Researcher: The target is a putative adenylate kinase from Archaea.

Target sequence: MKLCVSGTPGAGKTTIACHLATRFGVPHIDVSSMASEKGWIIEDDEERETSVIDIEAAQDHINGMAEGIVDAHYAELFEGSPLLVIRCPPMLLHQRLLARGYSMEKIRENIMAEMVDACLIAAMEEKGRESTFEVENIELESAKRRAENVASDPAPGESVACQTTVHYLTEENLSFYQTL

Starting minibinder: KRDRFNEYIDALKQLFRIFRAAIRRNGDDPSDDDIDDLEDEAEDVIADLFDDEEELQDIIRDLLRFLKRRQ

Modeller: All structures and binding effects here come from computation rather than experiment.

Researcher: The first round combines binder replacements R24L and R69Y. R24 forms a salt bridge with target E126. R69 pairs with target E109, hydrogen-bonds to N110 and H73, and lies against T50 and K106.

Modeller: The modelled interface deteriorates sharply, leaving no reliable pose. Losing the salt bridges may matter, but neither replacement can be blamed individually.

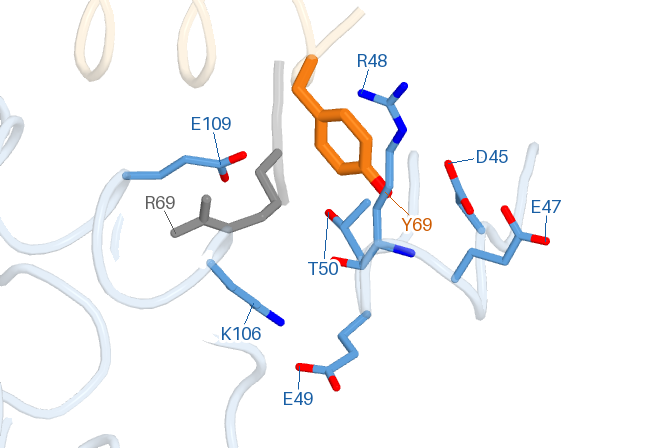
R69Y overlaid on the parent's pose near T50, K106 and E109, with the old side chain gray, the new one orange and target residues blue. These views use one predicted model apiece and draw its polar contacts as dashes; the discussion ignores those that don't recur across predictions.

Researcher: What about I9V, in the binder's first helix, where I9 rests on target L169?

Modeller: It is expected to enhance affinity, and this design becomes the parent. V9 still meets L169, while binder Q71 gains a backbone hydrogen bond to target H73. The smaller side chain may let the binder settle differently, though the local contacts don't explain the gain.

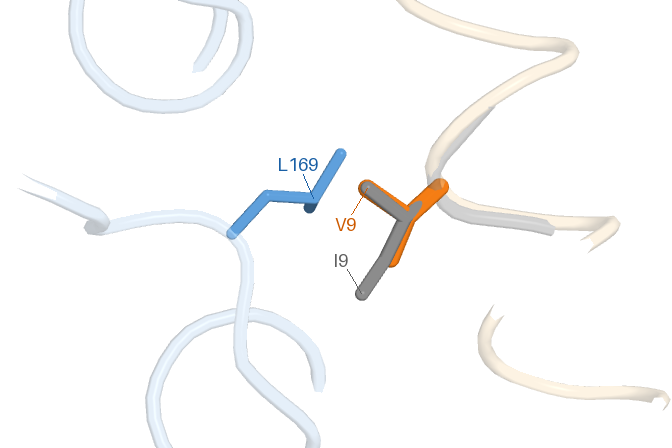
I9V beside target L169.

Researcher: Next is R70H, in the binder's tail. R70 lies along target I53, I55 and Y74, and its backbone hydrogen-bonds to Y74.

Modeller: The modelled interface deteriorates. H70 retains only packing against Y74, and binder R69 and Q71 lose their backbone bonds to target H73. Histidine probably lacks the reach to cover the isoleucines and steady the tail.

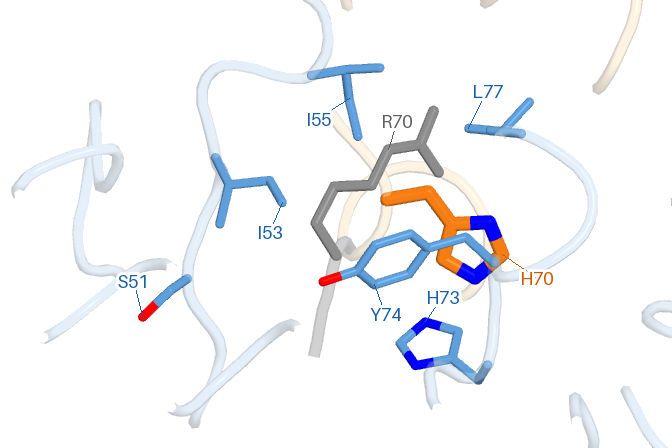
R70H with target I53, I55 and Y74.

Researcher: And R70Y, putting a larger ring against that same patch?

Modeller: Predicted affinity falls steeply, and no dependable placement emerges. A rigid ring may be unable to follow the surface as arginine's flexible chain does.

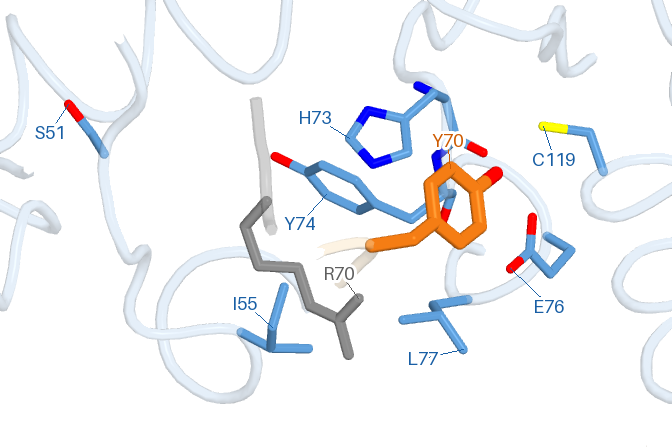
R70Y superimposed on the parent's pose near target I55, H73 and Y74.

Researcher: How does I59V fare? I59, in the binder's third helix, touches target M112 and Y177.

Modeller: It is expected to reduce affinity. V59 keeps the same partners, but with one carbon fewer it presumably fills the space between them less well.

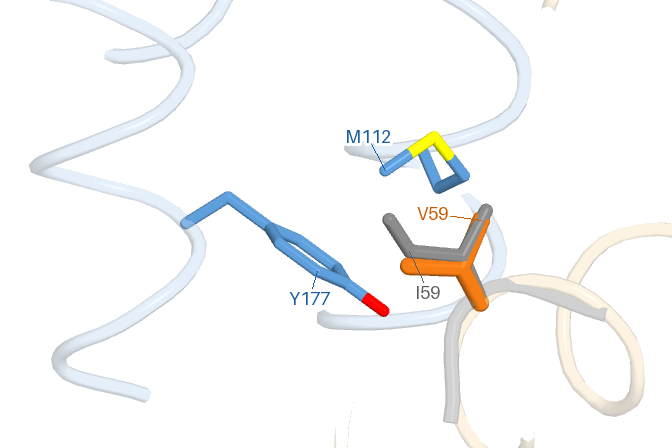
I59V with target M112 and Y177.

Researcher: Binder R65 forms a salt bridge with target E109 but sits near the positive R48. What does R65H do?

Modeller: The modelled interface is about as good as before, and the parent stays. H65 touches and hydrogen-bonds to E109, so relief from R48's repulsion may offset the lost salt bridge.

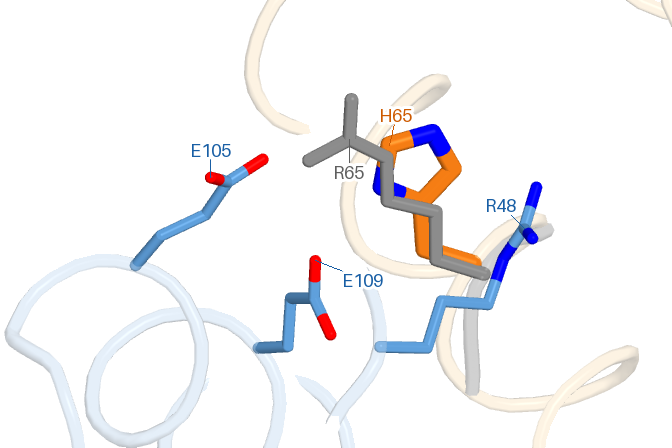
R65H with target R48, E105 and E109.

Researcher: Then comes R20E. Binder R20 pairs with target E76, E125 and E126, and also contacts A122.

Modeller: The modelled interface deteriorates drastically, with no credible pose. A negative charge facing this glutamate cluster would likely turn attraction into repulsion.

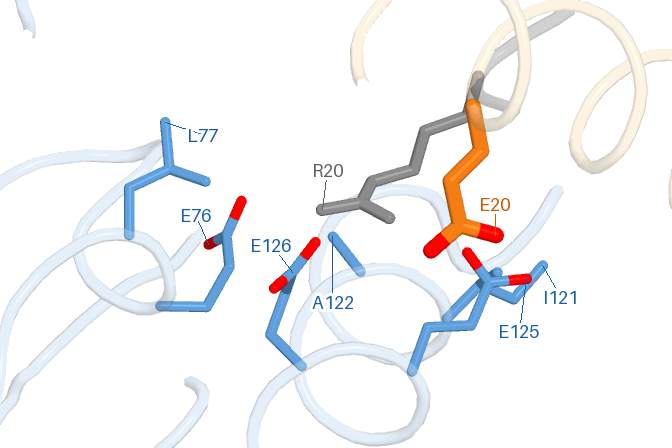
R20E placed on the parent's pose near target E76, E125 and E126.

Researcher: What about R70N, where the binder's arginine spans target I53, I55 and Y74?

Modeller: A large loss of affinity is predicted, and the binder's position becomes uncertain. Short, polar asparagine seems poorly suited to covering that hydrophobic surface.

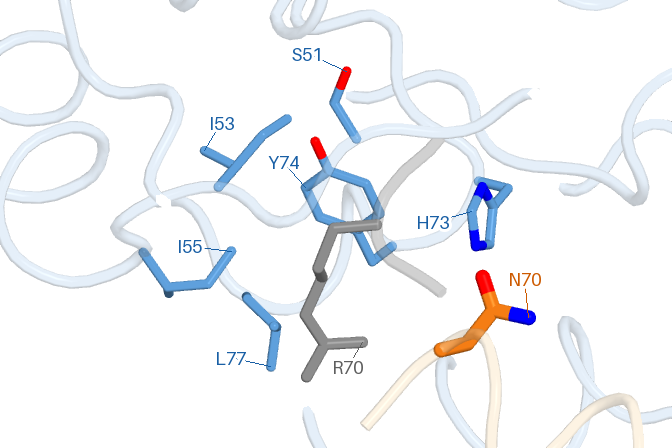
R70N overlaid on the parent's pose near target I53, I55 and Y74.

Researcher: Suppose R70Y comes with Q71R. Besides R70's patch, that involves binder Q71, whose backbone bonds to target H73.

Modeller: Again the modelled interface deteriorates severely and has no trustworthy pose. R70Y does that alone, so an arginine next door apparently cannot stand in for R70.

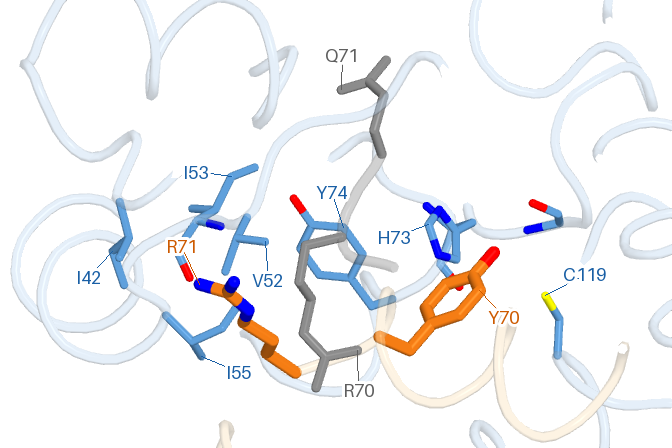
R70Y and Q71R superimposed on the parent's pose near target I53, H73 and Y74.

Researcher: The next round pairs L63G with F66N. Binder L63 touches target M112 and V116, while F66 nestles among P9, H73, A113 and A118.

Modeller: Together they are expected to reduce affinity greatly, and no convincing complex forms in the prediction. Both remove hydrophobic bulk, and glycine may also weaken the helix, but their shares can't be separated.

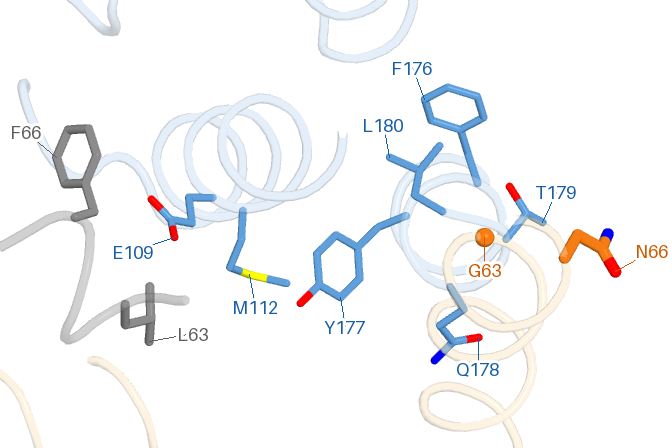
L63G and F66N laid onto the parent's pose near target E109, M112 and Y177.

Researcher: Binder R61 sits close to the like-charged target R108. How about R61Y?

Modeller: The modelled interface deteriorates. Y61 only grazes target E109. Binder D62 gains contact with target M112, but Q71 loses its bond to H73. The repulsion is gone with little in its place, and the contacts leave the decline largely unexplained.

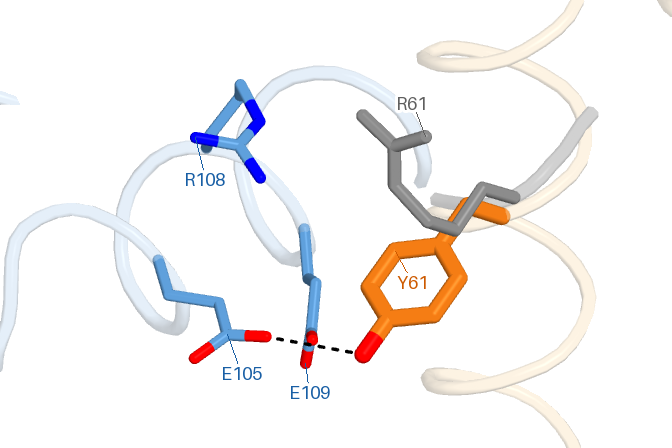
R61Y with target E105, R108 and E109.

Researcher: What of F66W with Q71N? Binder F66 occupies the pocket by target P9, H73, A113 and A118, and Q71 bonds to H73.

Modeller: Expected affinity is essentially unchanged, so neither is kept. W66 stays in the pocket, trading P9 for C119 and taking a hydrogen bond to target N110, which binder R69 loses. N71 switches to target T50 and S51. The pocket appears to accept a larger ring, although the two effects could be cancelling.

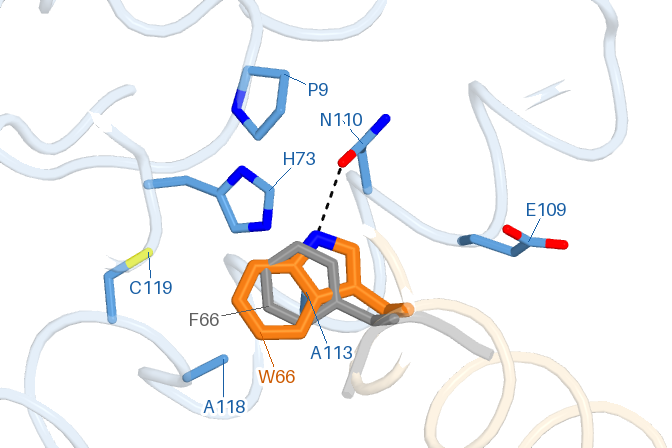
F66W with target H73, N110, A113 and A118.

Researcher: Now K13A. Binder K13 lies across target V116 and L169 and forms a salt bridge with D117.

Modeller: The modelled interface deteriorates markedly, and no pose can be trusted. Lysine likely serves twice here, packing with its carbon chain and pairing through its charged tip, and alanine reproduces neither role.

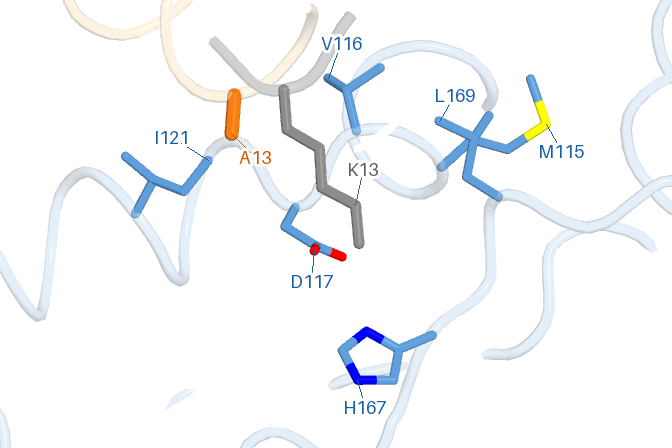
K13A placed on the parent's pose near target V116, D117 and L169.

Researcher: And V9Y, at the binder's contact with target L169?

Modeller: This is expected to reduce affinity considerably. Y9 still touches L169 and adds a hydrogen bond to target H167. Elsewhere, binder K13 reaches target I121, while R70 slips off target I55. With valine ahead of isoleucine and tyrosine far behind, bulk here may shift the whole binder unfavorably.

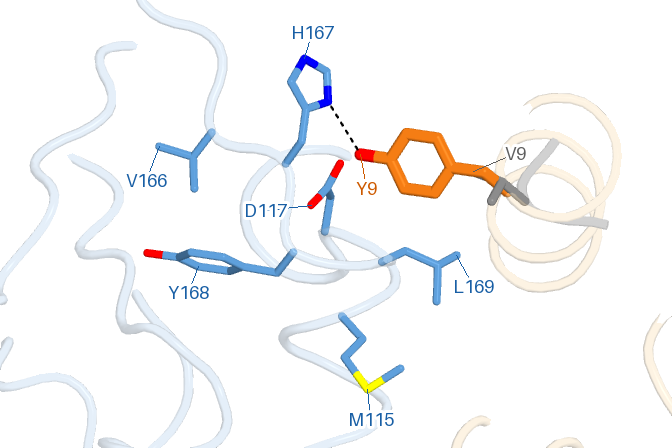
V9Y with target H167 and L169.

Researcher: What happens with L63V alone, where the binder's leucine meets target M112 and V116?

Modeller: The modelled interface deteriorates substantially. V63 loses V116 and hardly reaches M112. Binder D62 picks up contact with M112, but Q71's bond to target H73 disappears. Leucine's length seems necessary, which also fits the round containing L63G.

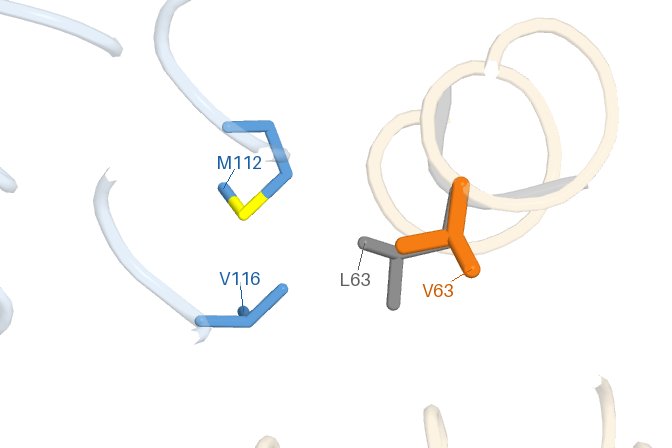
L63V with target M112 and V116.

Researcher: Next, E55L comes with R69D. Binder E55 touches and hydrogen-bonds to target Q178. R69 contacts target T50 and K106, bonds to N110 and H73, and pairs with E109.

Modeller: The modelled interface improves, and both replacements enter the parent. L55 rests against target L174, Y177 and Q178. D69 keeps T50 and H73, bonds to the backbone of S51 and forms a salt bridge with K106, though it now faces E109's like charge. Binder D28 and K68 gain contacts with target I55 and V52 respectively, and R70 joins S51 backbone to backbone. Added hydrophobic packing and a better-seated tail are both plausible causes, and neither replacement is isolated.

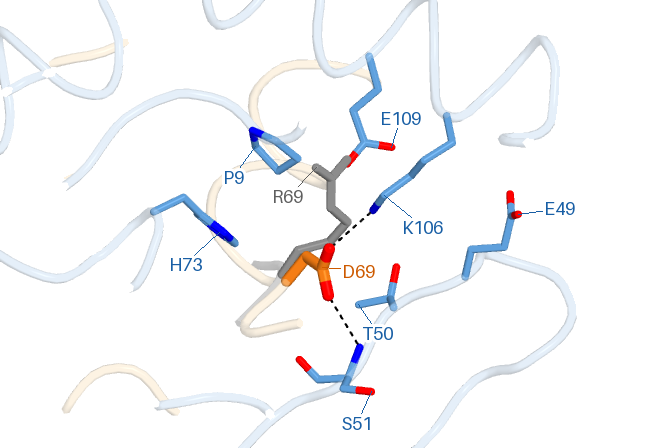
R69D with target T50, S51, K106 and E109.

Researcher: How about F66Y with R70H? Binder F66 touches target H73, A113 and A118, with a backbone bond to E109. R70 covers I53, I55 and Y74, with backbone bonds to S51 and Y74.

Modeller: The pair is expected to reduce affinity. Y66 holds only A113 and A118, and H70 touches just H73. Binder D69 gains a salt bridge to target R48, but R20 loses its bridge to E76. R70H is unfavorable alone in the earlier parent, so tyrosine's own effect remains unclear.

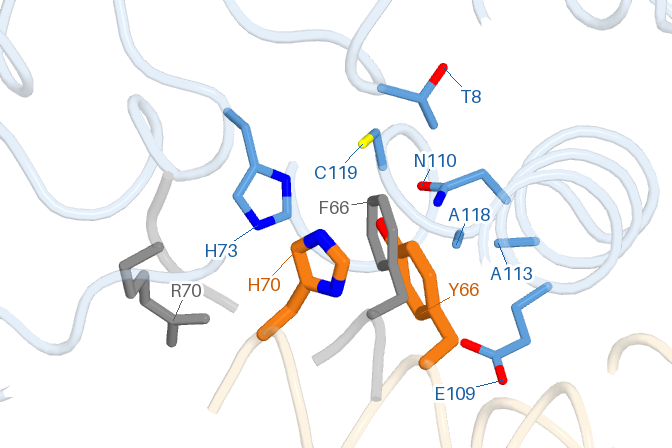
F66Y and R70H with target H73, A113 and A118.

Researcher: Which design is best overall?

Modeller: The one carrying I9V, E55L and R69D. Its modelled interface is much improved over the start and is predicted with confidence.

Final sequence: KRDRFNEYVDALKQLFRIFRAAIRRNGDDPSDDDIDDLEDEAEDVIADLFDDEELLQDIIRDLLRFLKDRQ

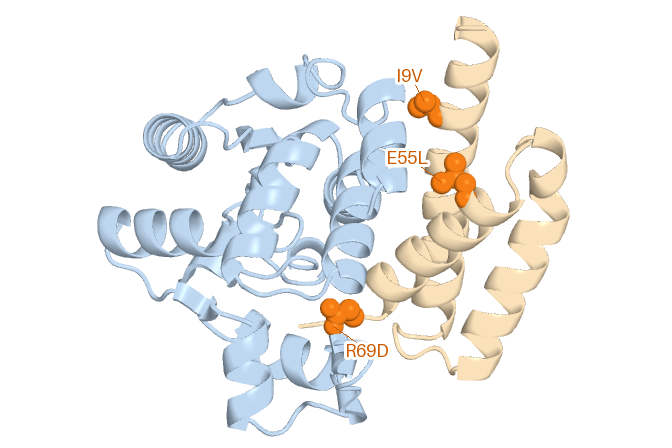
The final complex, with the target pale blue, the binder pale orange and side chains that differ from the start as orange spheres.

Researcher: So what does this target want from a binder?

Modeller: The predictions favor two helices and a tail that combine fitted hydrophobic packing with matched charges. On the first helix, they favor a small valine at 9 against target L169, lysine at 13 beside V116 and D117, and arginine at 20 facing E76, E125 and E126. Binder F16 also packs against target V116, A118 and I121, though it is never varied.

On the third helix, they favor isoleucine at 59 and leucine at 63 around target M112, and an aromatic ring at 66 by A113 and A118. Position 65 tolerates histidine. In the tail, arginine at 70 beats every alternative tried along target I53, I55 and Y74. Leucine at 55, near target L174, and aspartate at 69, near K106, are supported only as a pair.

They weigh against tyrosine at 9 or 61, shortening 13, 59 or 63, a negative charge at 20, and rings or short polar side chains at 70.